# Shaping a minibinder against a bacterial CheW-like domain

A glutamine on one of the target's strands sits in the middle of this site, with leucines to either side and charged residues around the rim. The target is a bacterial CheW-like domain-containing protein, and the binder is an 81-residue helical minibinder that meets it mainly through helices 2 and 3. Every structure and every effect on binding here is computed, a judgment drawn from a predicted interface rather than a measurement.

Target sequence: MDAHDQHVALCINNEGYPVSLELRKVYEILPDEEAGRLGQIRIVDESGEDYLYPQDFFEVISLPRKVGETTFRTSKAG

Starting binder: LSLEEKAEINLEFLIRLAEEEAKKKGISSEERRALRDAIQFFKVALWLVRKGKPIAEEAVRVSREKLIEFAKKFGVKIPKL

Predicted starting complex, target first:
């Protein structure tokens, strides 16, 4: 028995995207299998829309599912 | 030109071509969104090439395939890459 984890993206590089990404902020990852195979990651950024970014802009970390759900649902903006 | 330099030039051209196509009147909102998504893919591929990442060759190949598929679907001519 283990808690379900959610994977989130900690931003460690925002060059070229200083408005869309904030360093050291955590972002929701959306599924994109093709992107993942090709060094890319689909992120819901500061705009509230999803975009592709280099995987190397982020450290992927595991959070307990309850914490991850609360974080994203309260920080989403239009 | 090195393989890396050729890939950069080709990706920069693909990005510019796709950006110009996305500006044209007469394309649907769906087509415009697909082009903008492809442009993001191309820009990330360019970043991978510039950083010398091993996956860059495959990302460049897929980027070219995405543009070719669009060109066939919508009758747009692109230079051979």
């Amino acid at each position: 028995m283990d808690a379900h984890d959610q994977h989130v993206a900690l931003c460690i590089n925002n060059e070229g995207y200083p408005v869309s990404l904030e360093l050291r902020k955590v972002y929701e990852i959306l599924p994109d299998e093709e992107a993942g195979r090709l060094g890319q990651i689909r992120i819901v950024d500061e705009s509230g829309e999803d975009y592709l970014y280099p995987q190397d802009f982020f450290e992927v970390i595991s959070l307990p599912r309850k914490v991850g759900e609360t974080t994203f649902r309260t920080s989403k903006a239009g | 030109l090195s393989l890396e330099e050729k890939a950069e030039i080709n990706l920069e051209f693909l990005i510019r071509l796709a950006e110009e196509e996305a500006k044209k009147k007469g394309i649907s909102s769906e087509e415009r969104r697909a082009l903008r998504d492809a442009i993001q893919f191309f820009k990330v591929a360019l970043w991978l090439v510039r950083k010398g990442k091993p996956i860059a060759e495959e990302a460049v190949r897929v980027s070219r395939e995405k543009l070719i598929e669009f060109a066939k679907k919508f009758g747009v001519k692109i230079p051979k890459l």

Mutations are always in the binder, and target residues are labelled as such. Each trial builds on, and is compared with, the best design so far, initially the starting binder.

Trial 1. A38L, F41L and I55D. Binder A38 has no steady target contact, F41 rests against target L38, Q40 and L52, and I55 also meets target L38. Predicted binding is far weaker, and no reliable bound arrangement emerges. Shrinking the ring and putting a charge beside target L38 may both spoil a hydrophobic patch.

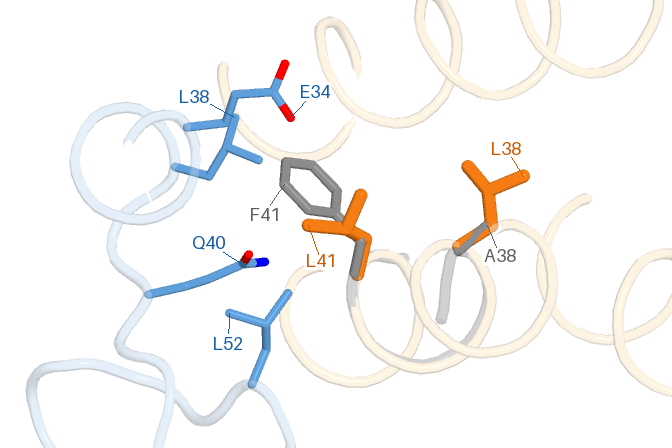
F41L and A38L near target E34, L38, Q40 and L52, with old side chains gray, new ones orange and target residues blue. Dashes in these pictures mark polar contacts in a single prediction; the text follows the consensus of the predictions, so the two can differ.

Trial 2. F41S, V44K and K53R. Besides the F41 ring, these replace V44, which lies against target Q40, L52, Y53 and P54, and K53, which forms a salt bridge with target D56. The predicted loss is large, and the binder's placement becomes uncertain. Serine probably leaves a gap, while lysine brings a long, charged chain into close quarters.

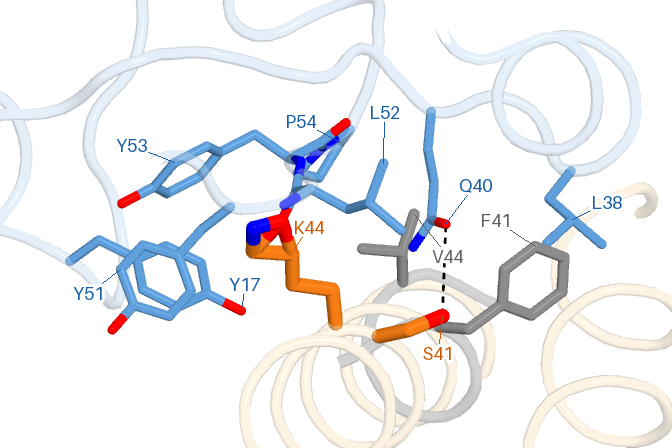
V44K and F41S near target L38, Q40, L52, Y53 and P54.

Trial 3. K43R, V44N and F74Y. Binder K43 and F74 have no steady contacts, while V44 sits against target Q40, L52, Y53 and P54. The set is predicted to stabilize the complex and becomes the best design so far. N44 hydrogen-bonds to target Q40 and the target L52 backbone while still contacting target Y53 and P54. R43 only grazes target Y17, and Y74 stays clear. Binder W47 gains a hydrogen bond to target E15, and F41 reaches target A35. N44 is the likeliest contributor, adding polar bonds at about valine's size, though it is not isolated.

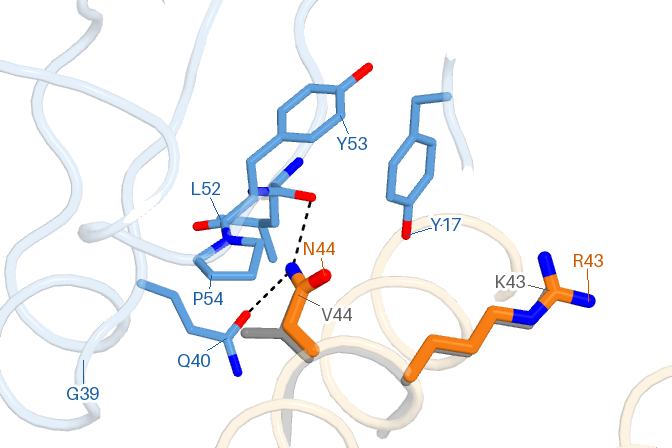
V44N and K43R near target Y17, Q40, L52, Y53 and P54.

Trial 4. Q40I, F41I and A45K. Binder Q40 leans on target Y51, F41 covers target E34, A35, L38, Q40 and L52, and A45 brushes target Q40. Computed binding goes down sharply, with no dependable docking. Branched isoleucine may be a poor substitute for a flat ring, although either companion mutation could also be responsible.

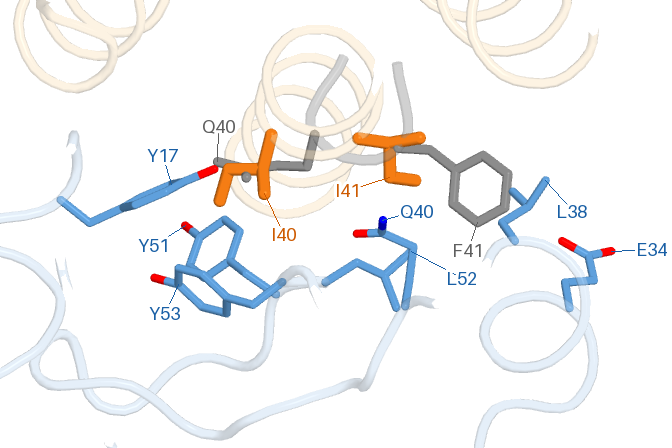
F41I and Q40I near target L38, Q40, Y51 and L52.

Trial 5. Q40E and F41R. These replace the binder glutamine beside target Y51 and the ring between target L38 and L52. The pair is predicted to destabilize the complex severely. E40 keeps target Y51 and hydrogen-bonds to the target L52 backbone. R41 forms salt bridges with target D32 and E34, but leaves target L38 and approaches the like-charged target R42. The new charge pairs apparently cannot repay the lost hydrophobic cover.

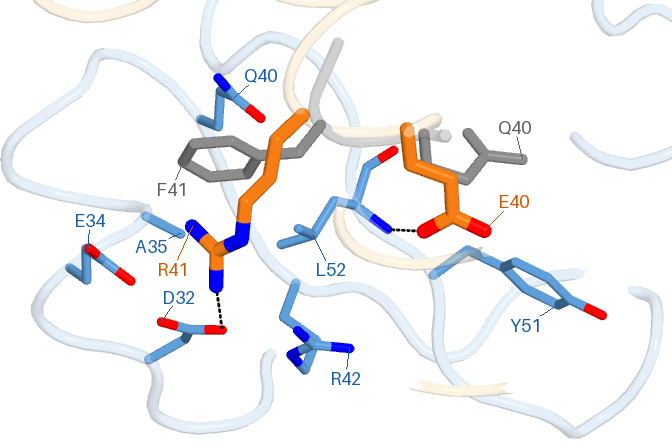
F41R and Q40E near target D32, E34, R42, Y51 and L52.

Trial 6. R33A, D37S and F41Y. Binder R33 has no steady contact, D37 forms a salt bridge with target R42, and F41 fills the patch by target L38. Predicted binding is much weaker. Y41 keeps the ring's contacts and adds hydrogen bonds to target D32 and the target A35 backbone, while S37 only hydrogen-bonds to target R42. Binder E58 loses target L38, and W47 loses its bond to target E15. The missing salt bridge is a plausible cause.

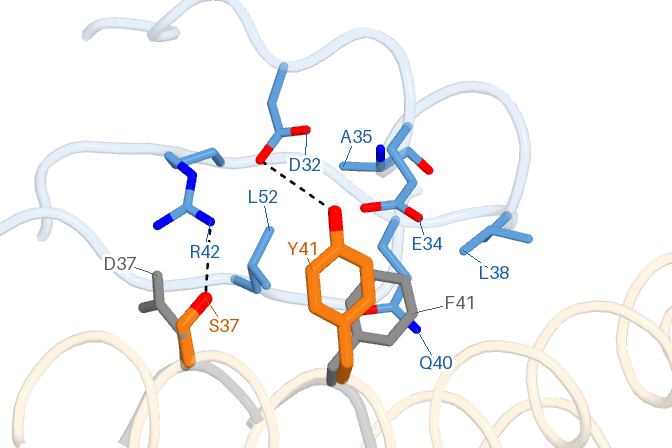
F41Y and D37S near target D32, A35, L38 and R42.

Trial 7. F41Y, L48Y and K51G. Binder F41 spans target L38 to L52, L48 skims target L38 and G39, and K51 grazes target E15. Computed binding is about level, so nothing is kept. Y41 contacts target L38, Q40 and L52, and Y48 hydrogen-bonds to the backbone of target G39 and Q55. Binder W47 and K53 both lose target D56, perhaps cancelling any benefit. Tyrosine thus seems tolerable at 41, which points toward the other mutations in trial 6.

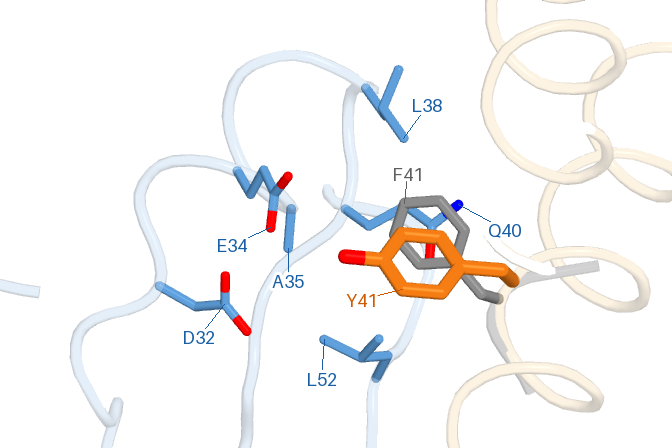
F41Y near target L38, Q40 and L52.

Trial 8. R33N, N44Q and I55Q. Binder R33 has no steady partner, N44 bonds to target Q40 and the target L52 backbone, and I55 touches target L38. The result is a large predicted loss, without a trustworthy bound structure. Glutamine may overshoot the partners of N44, and it is a polar replacement for I55.

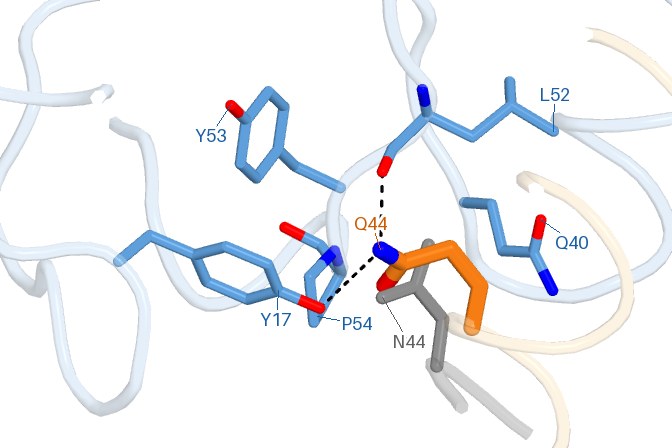
N44Q near target Q40, L52, Y53 and P54.

Trial 9. A45E and R50F. Binder A45 lies just within reach of target Q40, and R50 forms a salt bridge with target E15. Computed binding falls steeply, and the binder has no clear placement. Removing a positive charge and adding a negative one may suit this acidic target poorly.

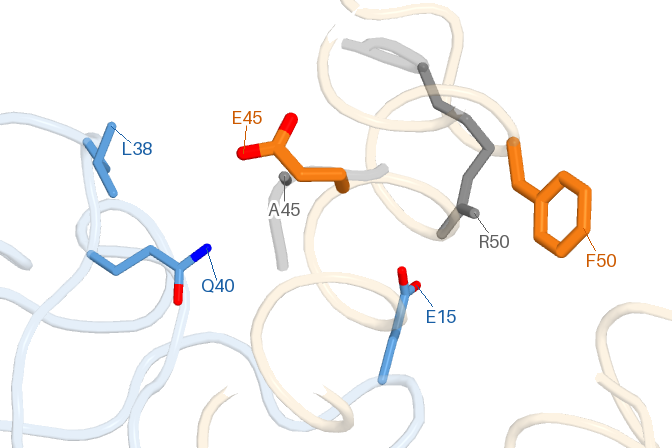
A45E and R50F near target E15, L38 and Q40.

Trial 10. F41V, L48V and E58K. Binder F41 covers the target L38 patch, L48 skims its edge, and E58 touches target L38 and pairs with target R37. These mutations are predicted to destabilize the complex greatly. V41 reaches only target Q40, V48 grazes target P54, and K58 keeps target L38 but loses the salt bridge. Binder W47 also comes away from target P54 and D56. Valine seems too small to replace the ring, and the charge reversal may compound that.

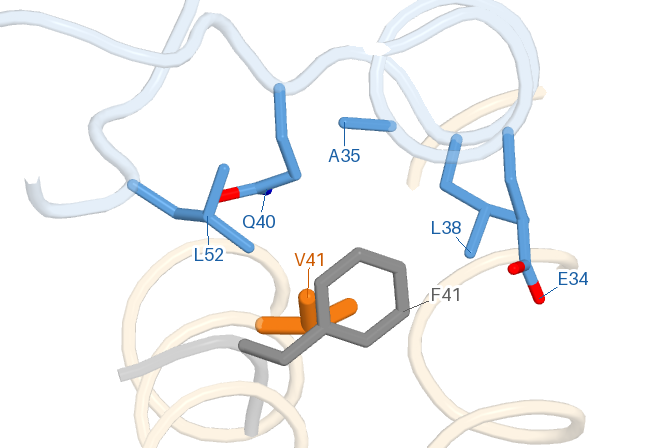
F41V near target A35, L38, Q40 and L52.

Trial 11. Q40N, N44S and K66R. Binder Q40 contacts target Y51, N44 links target Q40 to the target L52 backbone, and K66 pairs with target E34. Predicted binding is weaker. N40 and R66 keep those partners, though R66 nears target R42. S44 still bonds to target Q40 but misses the backbone, probably because it is too short. Binder F41 also loses its backbone hydrogen bond to target Q40, and a new salt bridge from R33 to target E49 evidently does not compensate.

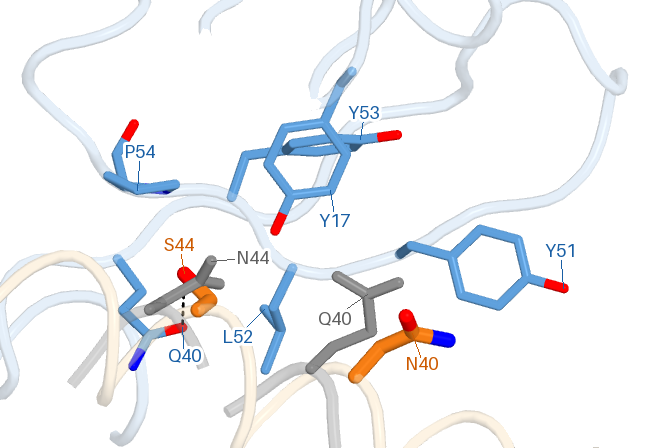
N44S and Q40N near target Q40, Y51, L52 and Y53.

Trial 12. N44Q and L48M. Binder N44 hydrogen-bonds to target Q40 and L52, while L48 has only slight contact with target L38 and G39. Computed binding goes down a long way, leaving the docking unresolved. N44Q is shared with trial 8, suggesting that even one extra methylene is hard to accommodate.

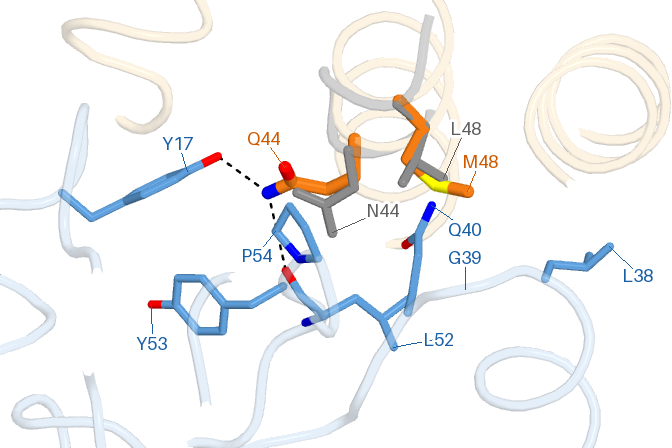
N44Q and L48M near target G39, Q40, L52 and Y53.

Trial 13. L48M and K51R. Binder L48 brushes target L38 and G39, and K51 brushes target E15. Predicted binding is essentially unchanged, and neither mutation is kept. M48 settles against target G39 and Q40, while R51 finds no steady partner. Methionine appears acceptable here, strengthening the case against N44Q in trial 12.

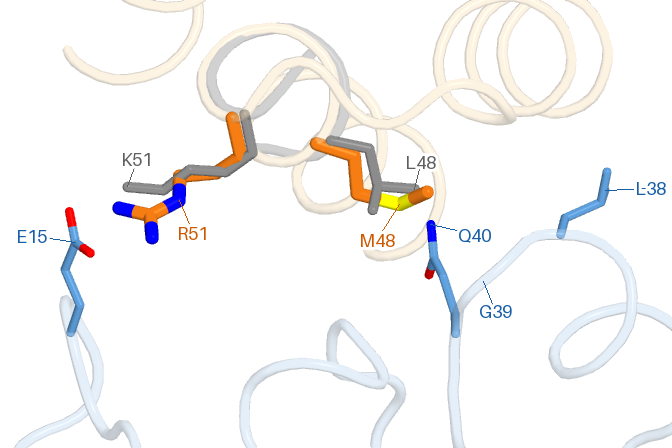
L48M and K51R near target E15, L38, G39 and Q40.

Trial 14. Q40P, R43N and W47R. Binder Q40 meets target Y51, R43 grazes target Y17, and W47 lies across target P54, D56 and F57 while bonding to target E15. A large predicted loss follows, with no credible bound arrangement. Proline probably disrupts helix 2, and arginine lacks tryptophan's broad aromatic face.

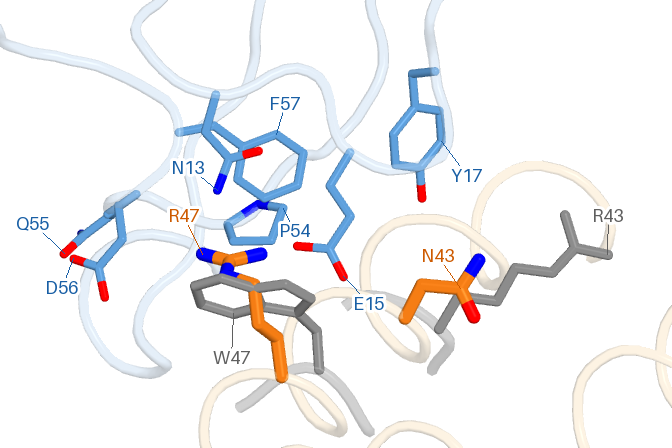
W47R and R43N, laid onto the earlier design's pose, near target E15, Y17, P54, D56 and F57.

Trial 15. D37W, Q40R and K66A. Binder D37 and K66 form salt bridges with target R42 and E34 respectively, and Q40 rests on target Y51. Predicted binding is far weaker, and the binder cannot be placed reliably. Losing these charge pairs while adding bulk near the target's strand could explain it.

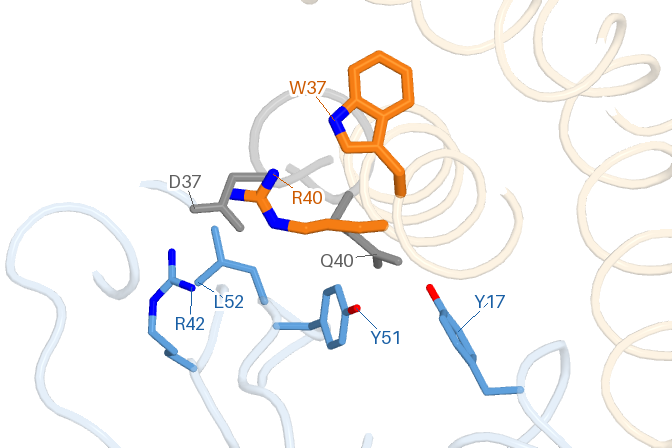
Q40R and D37W near target R42, Y51 and L52.

Trial 16. R43V and N44F. Binder R43 sits at the fringe by target Y17, and N44 nestles among target Q40, L52, Y53 and P54. The pair is predicted to destabilize the complex strongly, and no convincing docking remains. Phenylalanine likely crowds a space that accepts valine or asparagine.

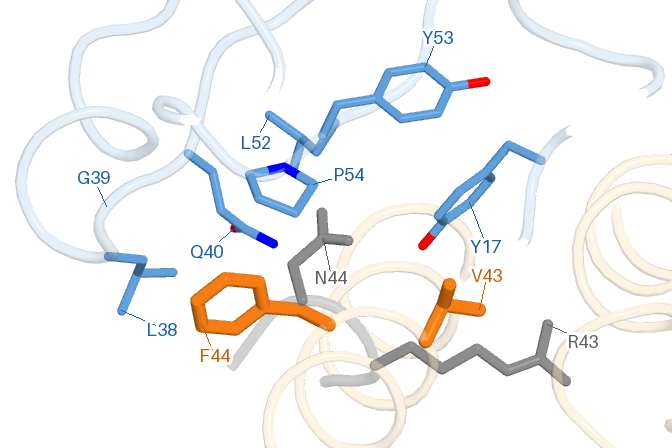
N44F and R43V near target Y17, Q40, L52 and Y53.

Trial 17. D37Q and N44W. Binder D37 pairs with target R42, and N44 bonds to target Q40 and the target L52 backbone. Computed binding drops heavily, and the bound structure is uncertain. Neutral glutamine cannot form the salt bridge, and tryptophan is probably much too large for position 44.

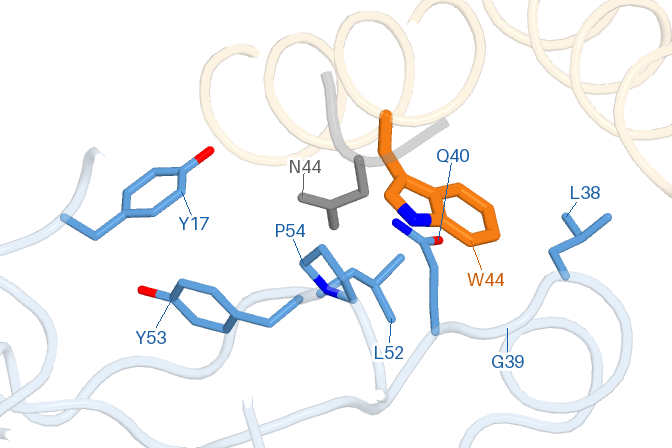
N44W near target Q40, L52, Y53 and P54.

Trial 18. A38L and A45Q. Binder A38 has no steady target contact, and A45 just reaches target Q40. This is a predicted gain, and the variant becomes the best design so far. Binder L38 stays off the target, and Q45 only skims target L38 and Q40. Elsewhere, binder R36 hydrogen-bonds to target Y51, K66 presses against target E34, and I55 loses target L38. The mutated residues' contacts do not explain the gain, but A38L now looks an unlikely cause of the loss in trial 1.

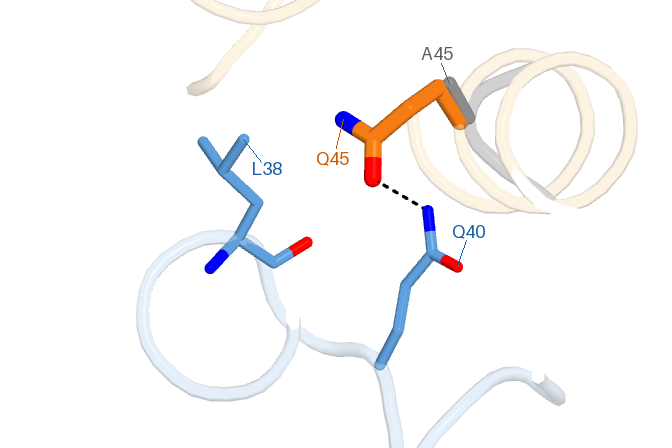
A45Q near target L38 and Q40.

Trial 19. Q45A and I68E. Binder Q45 lightly touches target L38 and Q40, and I68 has no steady target contact. Computed binding goes up, and both mutations are kept. A45 brushes target Q40, and E68 makes no steady contact. Binder I55 regains target L38, while Q40, L48 and K66 lose some packing. These contacts offer no clear explanation, though glutamine at 45 is evidently dispensable.

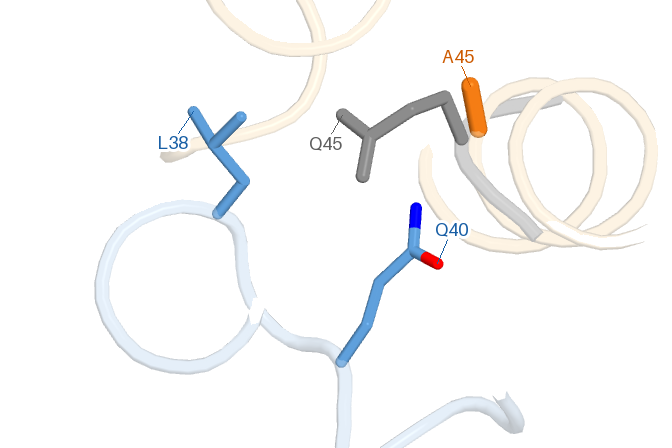
Q45A near target L38 and Q40.

The trial 19 design is the best overall. It differs from the start by A38L, K43R, V44N, I68E and F74Y, with much stronger predicted binding and a confidently modelled interface.

Final binder: LSLEEKAEINLEFLIRLAEEEAKKKGISSEERRALRDLIQFFRNALWLVRKGKPIAEEAVRVSREKLEEFAKKYGVKIPKL

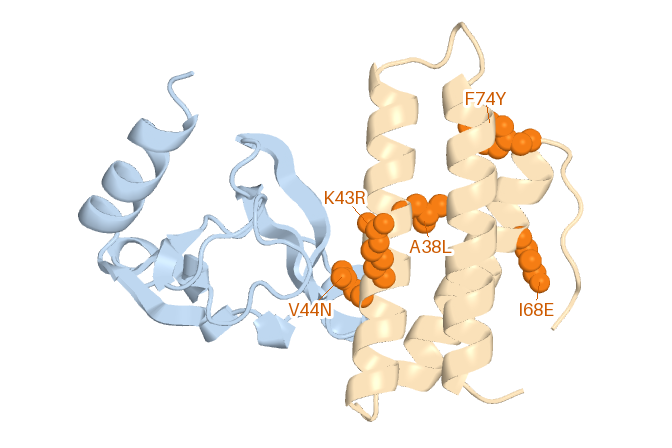
The whole final complex, with the target pale blue, the binder pale orange and side chains that differ from the start as orange spheres.

The predictions favor a binder that centres helix 2 on target Q40. Binder position 41 wants a flat aromatic ring over target L38, Q40 and L52: phenylalanine, or possibly tyrosine. Position 44 wants a compact side chain, preferably asparagine, which reaches both target Q40 and the target L52 backbone. Binder W47 covers target P54, D56 and F57, while I55, E58 and V62 surround target L38. Binder Q40 hydrogen-bonds to the target L52 backbone, and R36 to target Y51.

Around the rim, the predictions favor complementary charges, especially binder D37 against target R42, along with K53 against target D56 and K66 against target E34. Position 48 appears more forgiving.

The changes to avoid are smaller or charged residues at 41, anything longer or bulkier than asparagine at 44, proline within helix 2, and loss of the charge at 37. Because mutations always came in groups, these preferences are inferences, best supported at positions 41 and 44.